# Side-chain replacements in a minibinder for a DUF4279 protein

The target is a DUF4279 domain-containing protein from Burkholderiaceae.

Target sequence: MHPDSPAPSENILAYATFIISSEDVHPDTWTAFFGVFPSRTITRGKPYLLPSGRLGSRPGKLNLWALESKPAVHSDRLEPHLRYLIDRLSLPRDDLRERVERAGARMRFFCYWDNETGNRVPYVSEATRKLIESIGGVLEIDEYR

Starting binder sequence: MRRRYRWLRRYFRPRQRRWVYRKKRRLNRRQRQLMHELRLLAEVMIFSQPQMSEDQFAYFQQLAEEELNQ

Here is the predicted structure of the unmutated complex.
Amino acid sequence: MHPDSPAPSENILAYATFIISSEDVHPDTWTAFFGVFPSRTITRGKPYLLPSGRLGSRPGKLNLWALESKPAVHSDRLEPHLRYLIDRLSLPRDDLRERVERAGARMRFFCYWDNETGNRVPYVSEATRKLIESIGGVLEIDEYR
Amino acid sequence: MRRRYRWLRRYFRPRQRRWVYRKKRRLNRRQRQLMHELRLLAEVMIFSQPQMSEDQFAYFQQLAEEELNQ
Repeated sequence: MHPDSPAPSENILAYATFIISSEDVHPDTWTAFFGVFPSRTITRGKPYLLPSGRLGSRPGKLNLWALESKPAVHSDRLEPHLRYLIDRLSLPRDDLRERVERAGARMRFFCYWDNETGNRVPYVSEATRKLIESIGGVLEIDEYR
Repeated sequence: MRRRYRWLRRYFRPRQRRWVYRKKRRLNRRQRQLMHELRLLAEVMIFSQPQMSEDQFAYFQQLAEEELNQ
């Protein structure tokens, strides 16, 4: 659990995290670019917090910049979480893809999907999928049953 | 369906992916969010390679046991 993240809750069934990671670009670069404070950063070479709040014993191997939807959005569907991230970051931004590619960075939307019953479909609209693809992002759905 | 697990192929080798899959099926709801956060962190545990080495994966497994069983 990160210091700025809500504690785990049995009532939370969906959320998303926008992530940019790279070997050589300090996270403050993305803060400056987006004009948005991240939920979390990791600086290459420094220790980082584990989900429990404990400090890890090994240095991070990459820089990471992340913005979490969970504190701001209360929905059991993925689309509202992804729309929040898209709106908060003012996506699409024409020069973002080039900046990410130049940095050798990876950009992803990492989604939590709790599907204990097996009957929940992680719907993401075609417009949202196309927008994510257009900026070079990867939509990743991490499903639990 | 297969596109949902594309990122697993990116960070984990086939044998490692099987372990991750089996572990995920044994978690209660609180542990699922913790595991999700650990898997987010898997990226920063990798040492300049496209996929985890066995030593890196052993560390990931150790962290998972410690974080999930508190």

Every structure and binding effect described here is a computed prediction, not a measurement.

## Round 1: R30E

The binder's Arg30, in helix 3, has no lasting contact with the target. With glutamate there, predicted affinity is about the same, and the starting design remains the incumbent. Glu30 finds no steady partner either, which probably explains why reversing the charge matters so little.

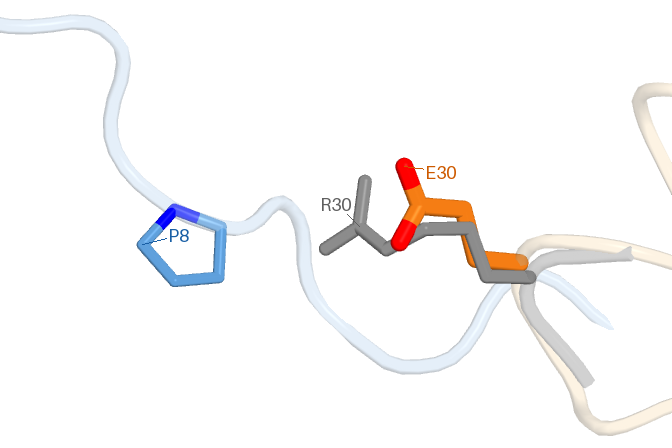
R30E near target Pro8, with the old side chain in gray, the new one in orange and the target in blue. The close-ups each come from a single predicted structure, whose polar contacts are dashed; the discussion ignores those that don't recur across predictions.

## Round 2: L41P

Leu41, further along binder helix 3, rests against the target's Arg40, Tyr48 and Leu50. The proline replacement underperforms in silico and is dropped. Pro41 touches target Ile42 and Tyr48, and the binder sits differently. Proline lacks the backbone NH that a helix uses for hydrogen bonding, so helix distortion is a likely cause.

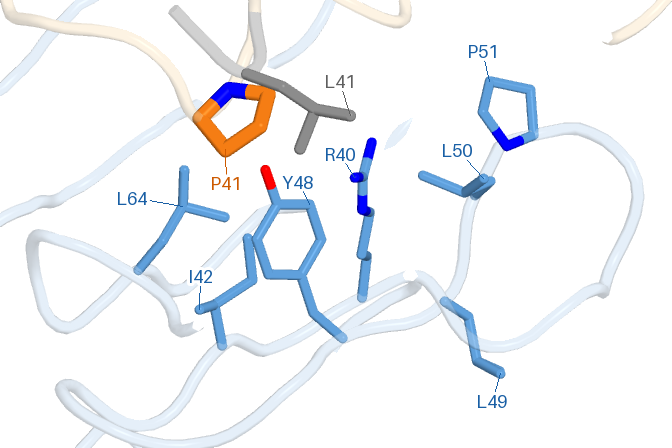
L41P among target Arg40, Ile42, Tyr48 and Leu50.

## Round 3: E67R

In binder helix 4, Glu67 lies along the target's Leu50–Ser52 loop, hydrogen-bonding to Ser52 and forming a salt bridge with Arg54. Arginine is predicted to weaken binding, so glutamate stays. Arg67 merely rests against target Ser52. The lost hydrogen bonds and a positive charge near target Arg54 may both contribute.

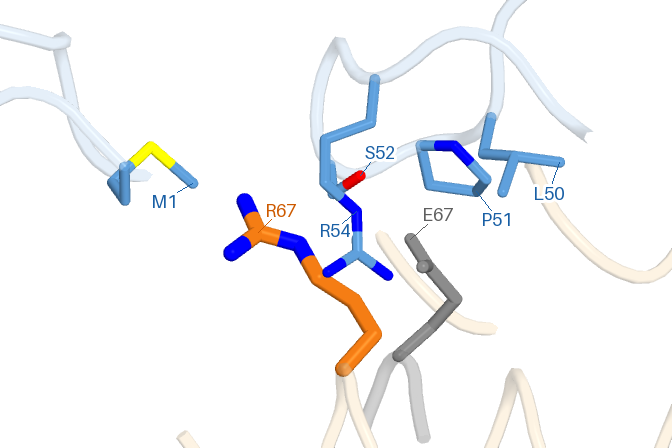
E67R beside target Leu50, Pro51, Ser52 and Arg54.

## Round 4: Q33D

Gln33, in binder helix 3, touches target Tyr15 and Tyr112 and hydrogen-bonds to Lys70 and the Ser9 backbone. Aspartate leaves predicted affinity essentially unchanged, and the incumbent stands. Asp33 makes a hydrogen bond to target Tyr15 and a salt bridge with Lys70, apparently an even trade.

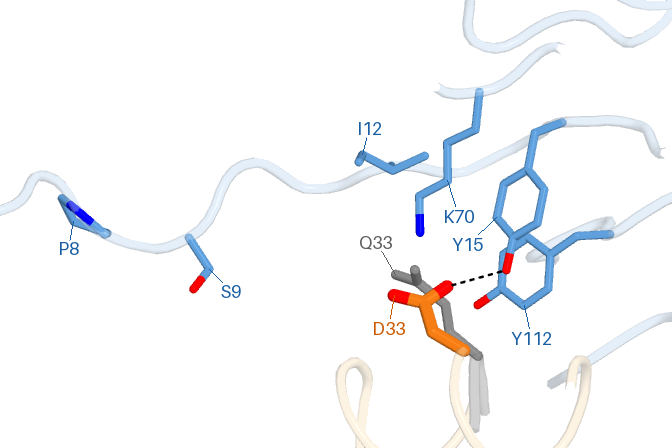
Q33D with target Ser9, Tyr15, Lys70 and Tyr112.

## Round 5: H36V

The binder's His36, midway along helix 3, nestles among target Tyr15, Phe110, Cys111, Tyr112, Asp142 and Tyr144, with hydrogen bonds to the last two. Valine performs on a par with it in silico and is not adopted. Val36 keeps only target Phe110 and Tyr112. New links elsewhere, from binder Trp7 to target Asp142 and binder Arg10 to target Glu140, may compensate.

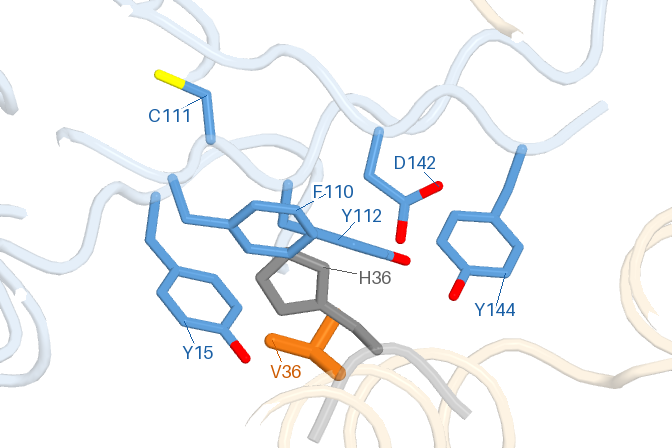
H36V among target Tyr15, Phe110, Tyr112 and Asp142.

## Round 6: M45L and L63Q

Binder Met45, in helix 3, grazes target Tyr48 and Lys61, while binder Leu63, in helix 4, leans on target Leu50. The pair is predicted to have little effect on binding, and neither is kept. Leu45 stays peripheral, and Gln63 only brushes target Leu50 and Gly56, suggesting that the hydrophobic contact at 63 is dispensable.

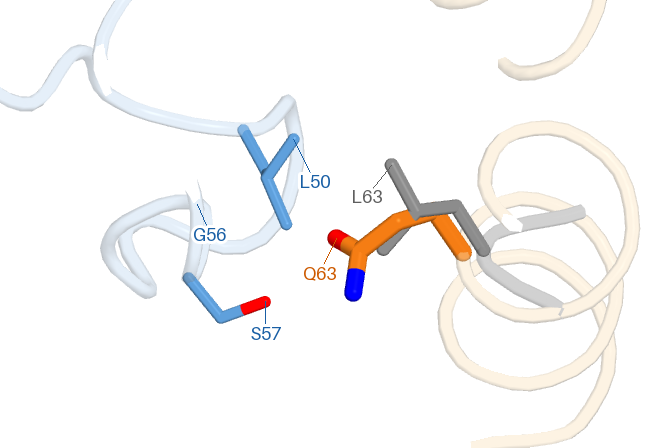
L63Q near target Leu50, Gly56 and Ser57.

## Round 7: F47Y and E67R

Phe47, in the binder loop after helix 3, touches target Lys61, and binder Glu67 bonds to target Ser52 and Arg54. Predicted affinity is lower with both replaced, so the incumbent stays. Tyr47 preserves the lysine contact, whereas Arg67 again loses the polar bonds. Since E67R underperforms alone, it is the likelier cause.

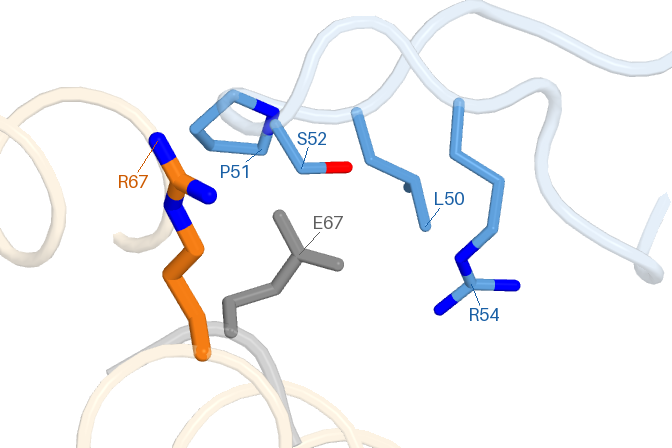
E67R against target Leu50, Pro51, Ser52 and Arg54.

## Round 8: R39F

Arg39, in binder helix 3, forms a salt bridge with target Asp142. Phenylalanine outperforms it in silico, and this variant becomes the incumbent. Phe39 lies against target Phe110 and Asp142, and binder Trp7 gains contact with target Ile141. Covering the nonpolar ring of Phe110 is plausibly worth more than a salt bridge that must compete with water.

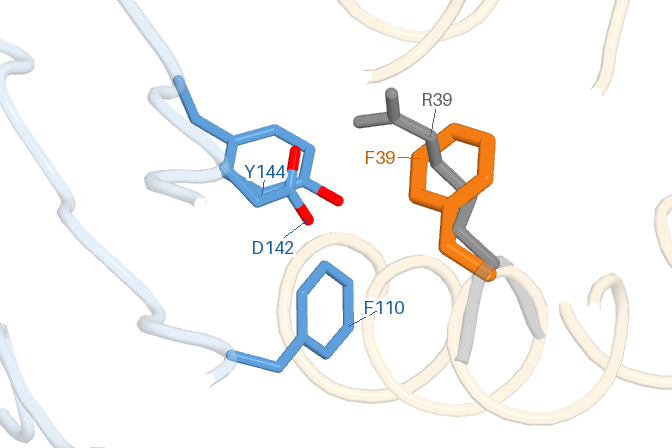
R39F with target Phe110, Asp142 and Tyr144.

## Round 9: E37A and F47Y

In this incumbent, Glu37 of helix 3 touches target Pro51 and pairs with Arg40, but also sits near the target's negative Glu68. Binder Phe47 now meets target Glu23. The replacements hardly move predicted affinity and are set aside. Ala37 retains the proline contact, and Tyr47 hydrogen-bonds to target Glu23 and touches Lys61. At 37, losing both an attraction and a repulsion may even out.

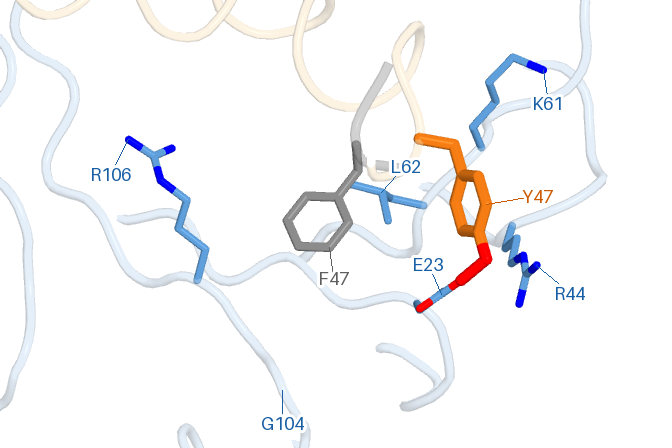
F47Y near target Glu23, Lys61 and Arg106.

## Round 10: E43K and F47G

Glu43, late in binder helix 3, forms salt bridges with target Arg106 and Arg108, hydrogen-bonds to Ser21 and touches Leu62. Binder Phe47 rests on target Glu23. Together the replacements are predicted to strengthen binding, and both join R39F in the incumbent.

Lys43 stretches across target Ile19 and Phe110 to a salt bridge with Glu140, while the Gly47 backbone hydrogen-bonds to target Arg106. Binder Tyr11 also gains a hydrogen bond to target Glu140. Lysine's hydrocarbon stem and charged tip seem to suit this patch, and glycine may let the loop settle closer, but neither can be credited alone.

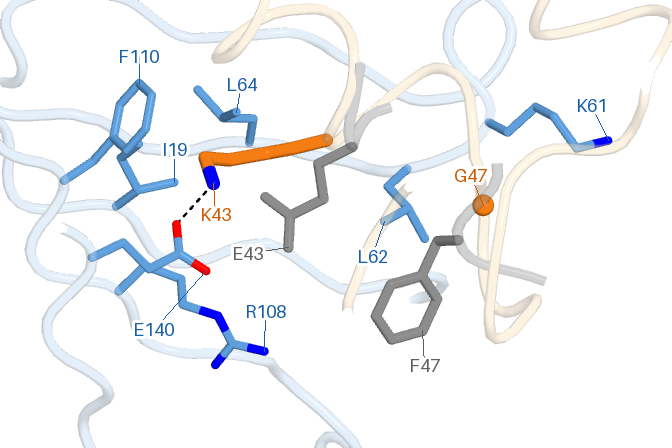
E43K and F47G with target Ile19, Arg108, Phe110 and Glu140.

## Round 11: H36L

Binder His36 still sits among target Tyr15, Phe110, Cys111 and Tyr112, hydrogen-bonded to Asp142 and Tyr144. With leucine, predicted affinity is far lower, and histidine stays. Leu36 reaches only target Tyr112 and Tyr144, the binder changes position, and its Trp7 leaves target Phe110.

Valine is tolerated in round 5, so lost hydrogen bonds alone are a poor explanation. Leucine's shape may fit badly here, or the incumbent, which has changed since then, may be less forgiving.

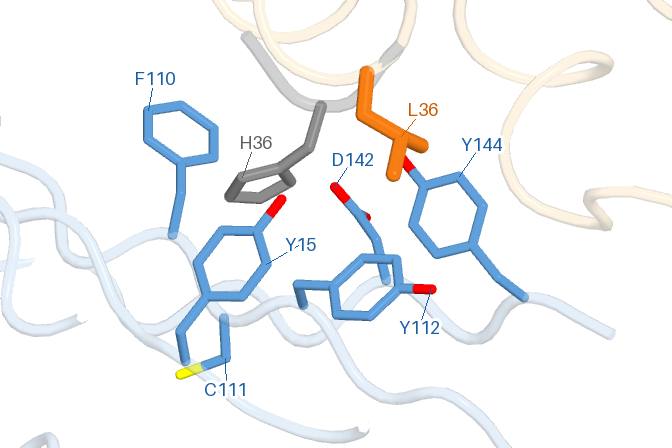
H36L among target Phe110, Tyr112, Asp142 and Tyr144.

## Round 12: L34K

Leu34, in binder helix 3, touches target Pro8. Lysine roughly ties with it in silico and is not carried forward. Lys34 meets target Pro51 instead, so one modest contact probably substitutes for another.

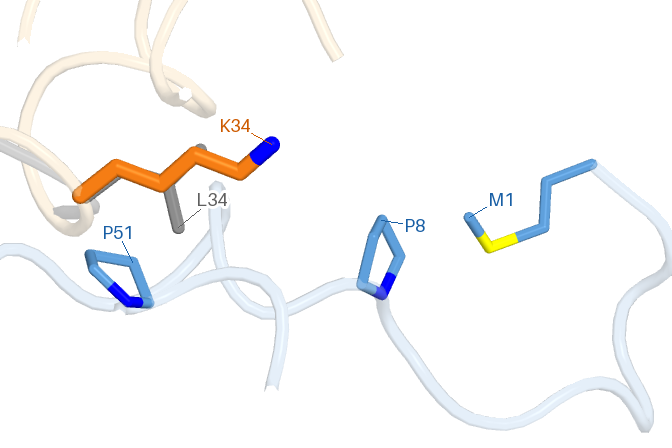
L34K with target Pro8 and Pro51.

## Round 13: Q70F

The binder's C-terminal Gln70 lies against target Ser52. Phenylalanine is predicted to leave binding much as it is, and the incumbent holds. Phe70 touches the same serine, which presumably offers a large ring little nonpolar surface to cover.

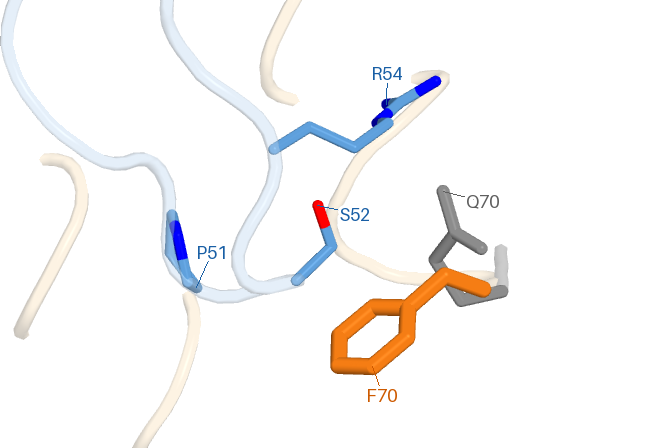
Q70F beside target Pro51, Ser52 and Arg54.

## Round 14: E67D

Binder Glu67 engages the target's Leu50–Ser52 loop and pairs with Arg54. Shortening it to aspartate gives similar predicted affinity, so glutamate remains. Asp67 loses the salt bridge, as does binder Glu66, but keeps the hydrogen bonds to the side chain and backbone of target Ser52. Set beside E67R, this suggests that those hydrogen bonds, or simply avoiding positive charge, matter more than the bridge.

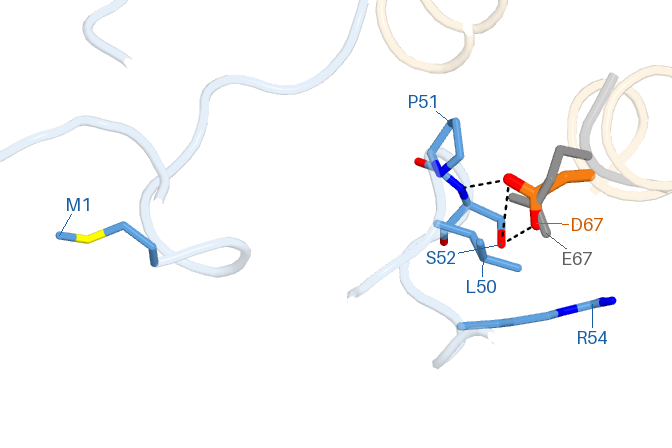
E67D with target Leu50, Ser52 and Arg54.

## Round 15: R29K and L63M

Arg29, early in binder helix 3, hydrogen-bonds to the backbone of target Glu10 and pairs with Glu116. Binder Leu63 touches target Leu50. In silico the variant is about level with the incumbent, which stays. Lys29 forms salt bridges with target Asp114 and Glu116, and Met63 keeps the leucine contact, so each seems to do a similar job to the residue it replaces.

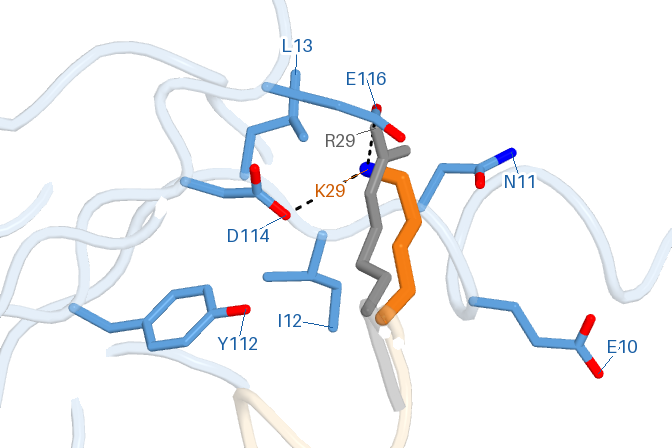
R29K near target Glu10, Asp114 and Glu116.

## Round 16: L27I and L41M

Leu27, in the binder loop before helix 3, contacts target Tyr144, and binder Leu41 contacts target Tyr48 and Leu50. Predicted affinity holds steady, and neither replacement is adopted. Ile27 keeps its partner, while Met41 retains only target Tyr48. That fits the idea that proline's trouble at 41 comes from the backbone more than from losing target Leu50.

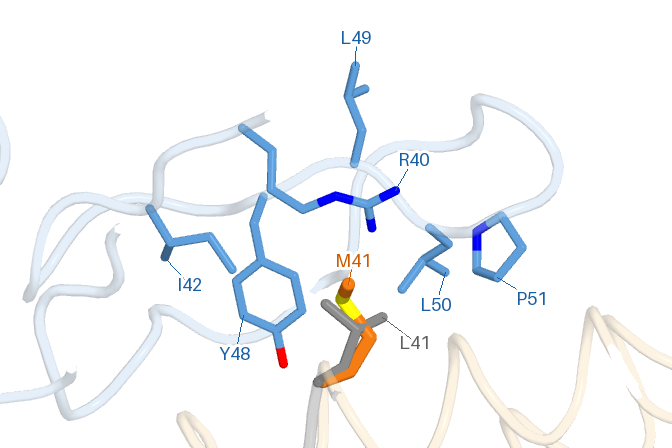
L41M among target Arg40, Tyr48 and Leu50.

## Round 17: R10N and F39N

Arg10, in binder helix 1, pairs with target Glu140 but lies near the positive Arg108. Binder Phe39 covers target Phe110 and Asp142. The asparagines make no clear difference to predicted binding, and the incumbent is retained.

Asn10 hardly reaches the target, while Asn39 touches target Phe110 and hydrogen-bonds to Asp142 and Tyr144. Position 39 may therefore need contact with Phe110 more than an aromatic ring, although the two replacements could mask each other.

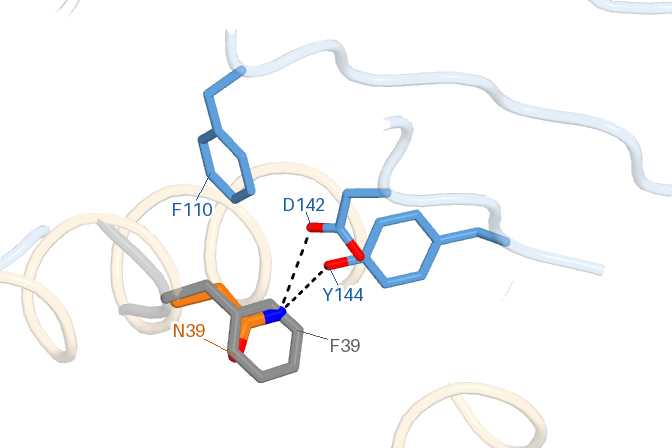
F39N with target Phe110, Asp142 and Tyr144.

## Round 18: L40V

Leu40, in binder helix 3, sits against target Ile19, Arg40 and Leu64. Valine performs comparably in silico and is not kept. Val40 touches target Ile19 and Phe110, so this largely nonpolar surface appears to accept either size.

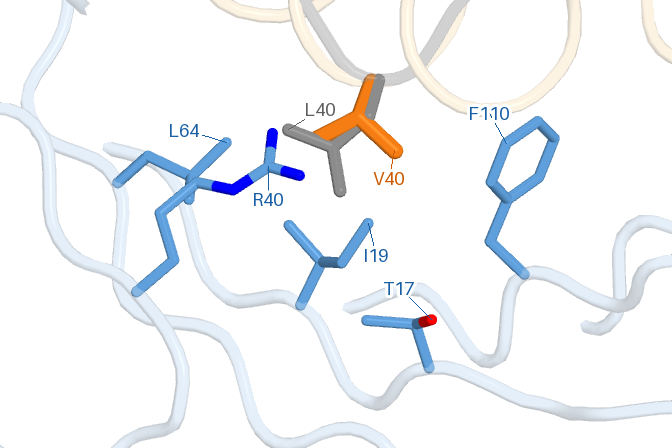
L40V among target Ile19, Arg40, Leu64 and Phe110.

## Round 19: R13N

Arg13, in the binder loop after helix 1, makes no persistent contact with the target. Predicted affinity is about the same with asparagine, and the incumbent stands. Asn13 also lacks a regular partner, the probable reason it has so little effect.

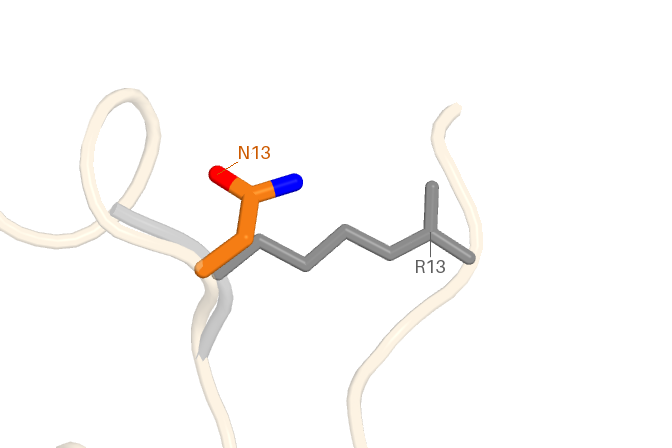
R13N, with no target residue close enough to be drawn.

## The best design

The round 10 variant, carrying R39F, E43K and F47G, is the best overall. Its predicted affinity is far higher than that of the starting design, and its interface is modelled with confidence.

Final binder sequence: MRRRYRWLRRYFRPRQRRWVYRKKRRLNRRQRQLMHELFLLAKVMIGSQPQMSEDQFAYFQQLAEEELNQ

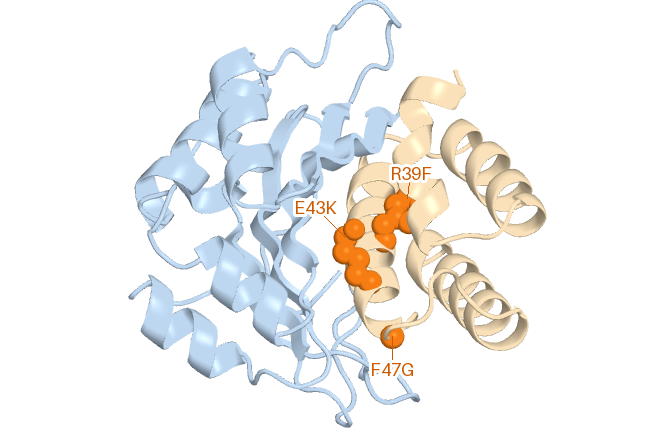
The final complex, with the target in pale blue, the binder in pale orange and side chains that differ from the start as orange spheres.

## What this target wants from a binder

The predictions favor a helix laid across the target's strands, covering Tyr15, Ile19, Phe110 and Tyr112. On that helix they favor histidine at 36 and an uncharged residue at 39 that reaches target Phe110, with phenylalanine the best supported. Binder positions 40, 41 and 44 supply nonpolar contacts, with some latitude in side chain at 40 and 41. Lysine at 43, reaching target Glu140, and glycine at 47 are favored as a pair.

On the flanks, the models favor an acidic residue at binder position 67 that hydrogen-bonds to target Ser52, and accept either arginine or lysine at 29, near target Glu116. Binder Trp7, Lys24 and Arg32 engage the target's Glu140–Tyr144 stretch, though they are never replaced. The replacements tried at binder positions 13, 30, 33, 34 and 70 make little predicted difference.

The predictions argue against proline at 41, arginine at 67 and especially leucine at 36. They also give no reason to guard every salt bridge: those of binder Arg39, Glu43 and Glu67 can each be lost without lowering predicted affinity when other suitable contacts are in place.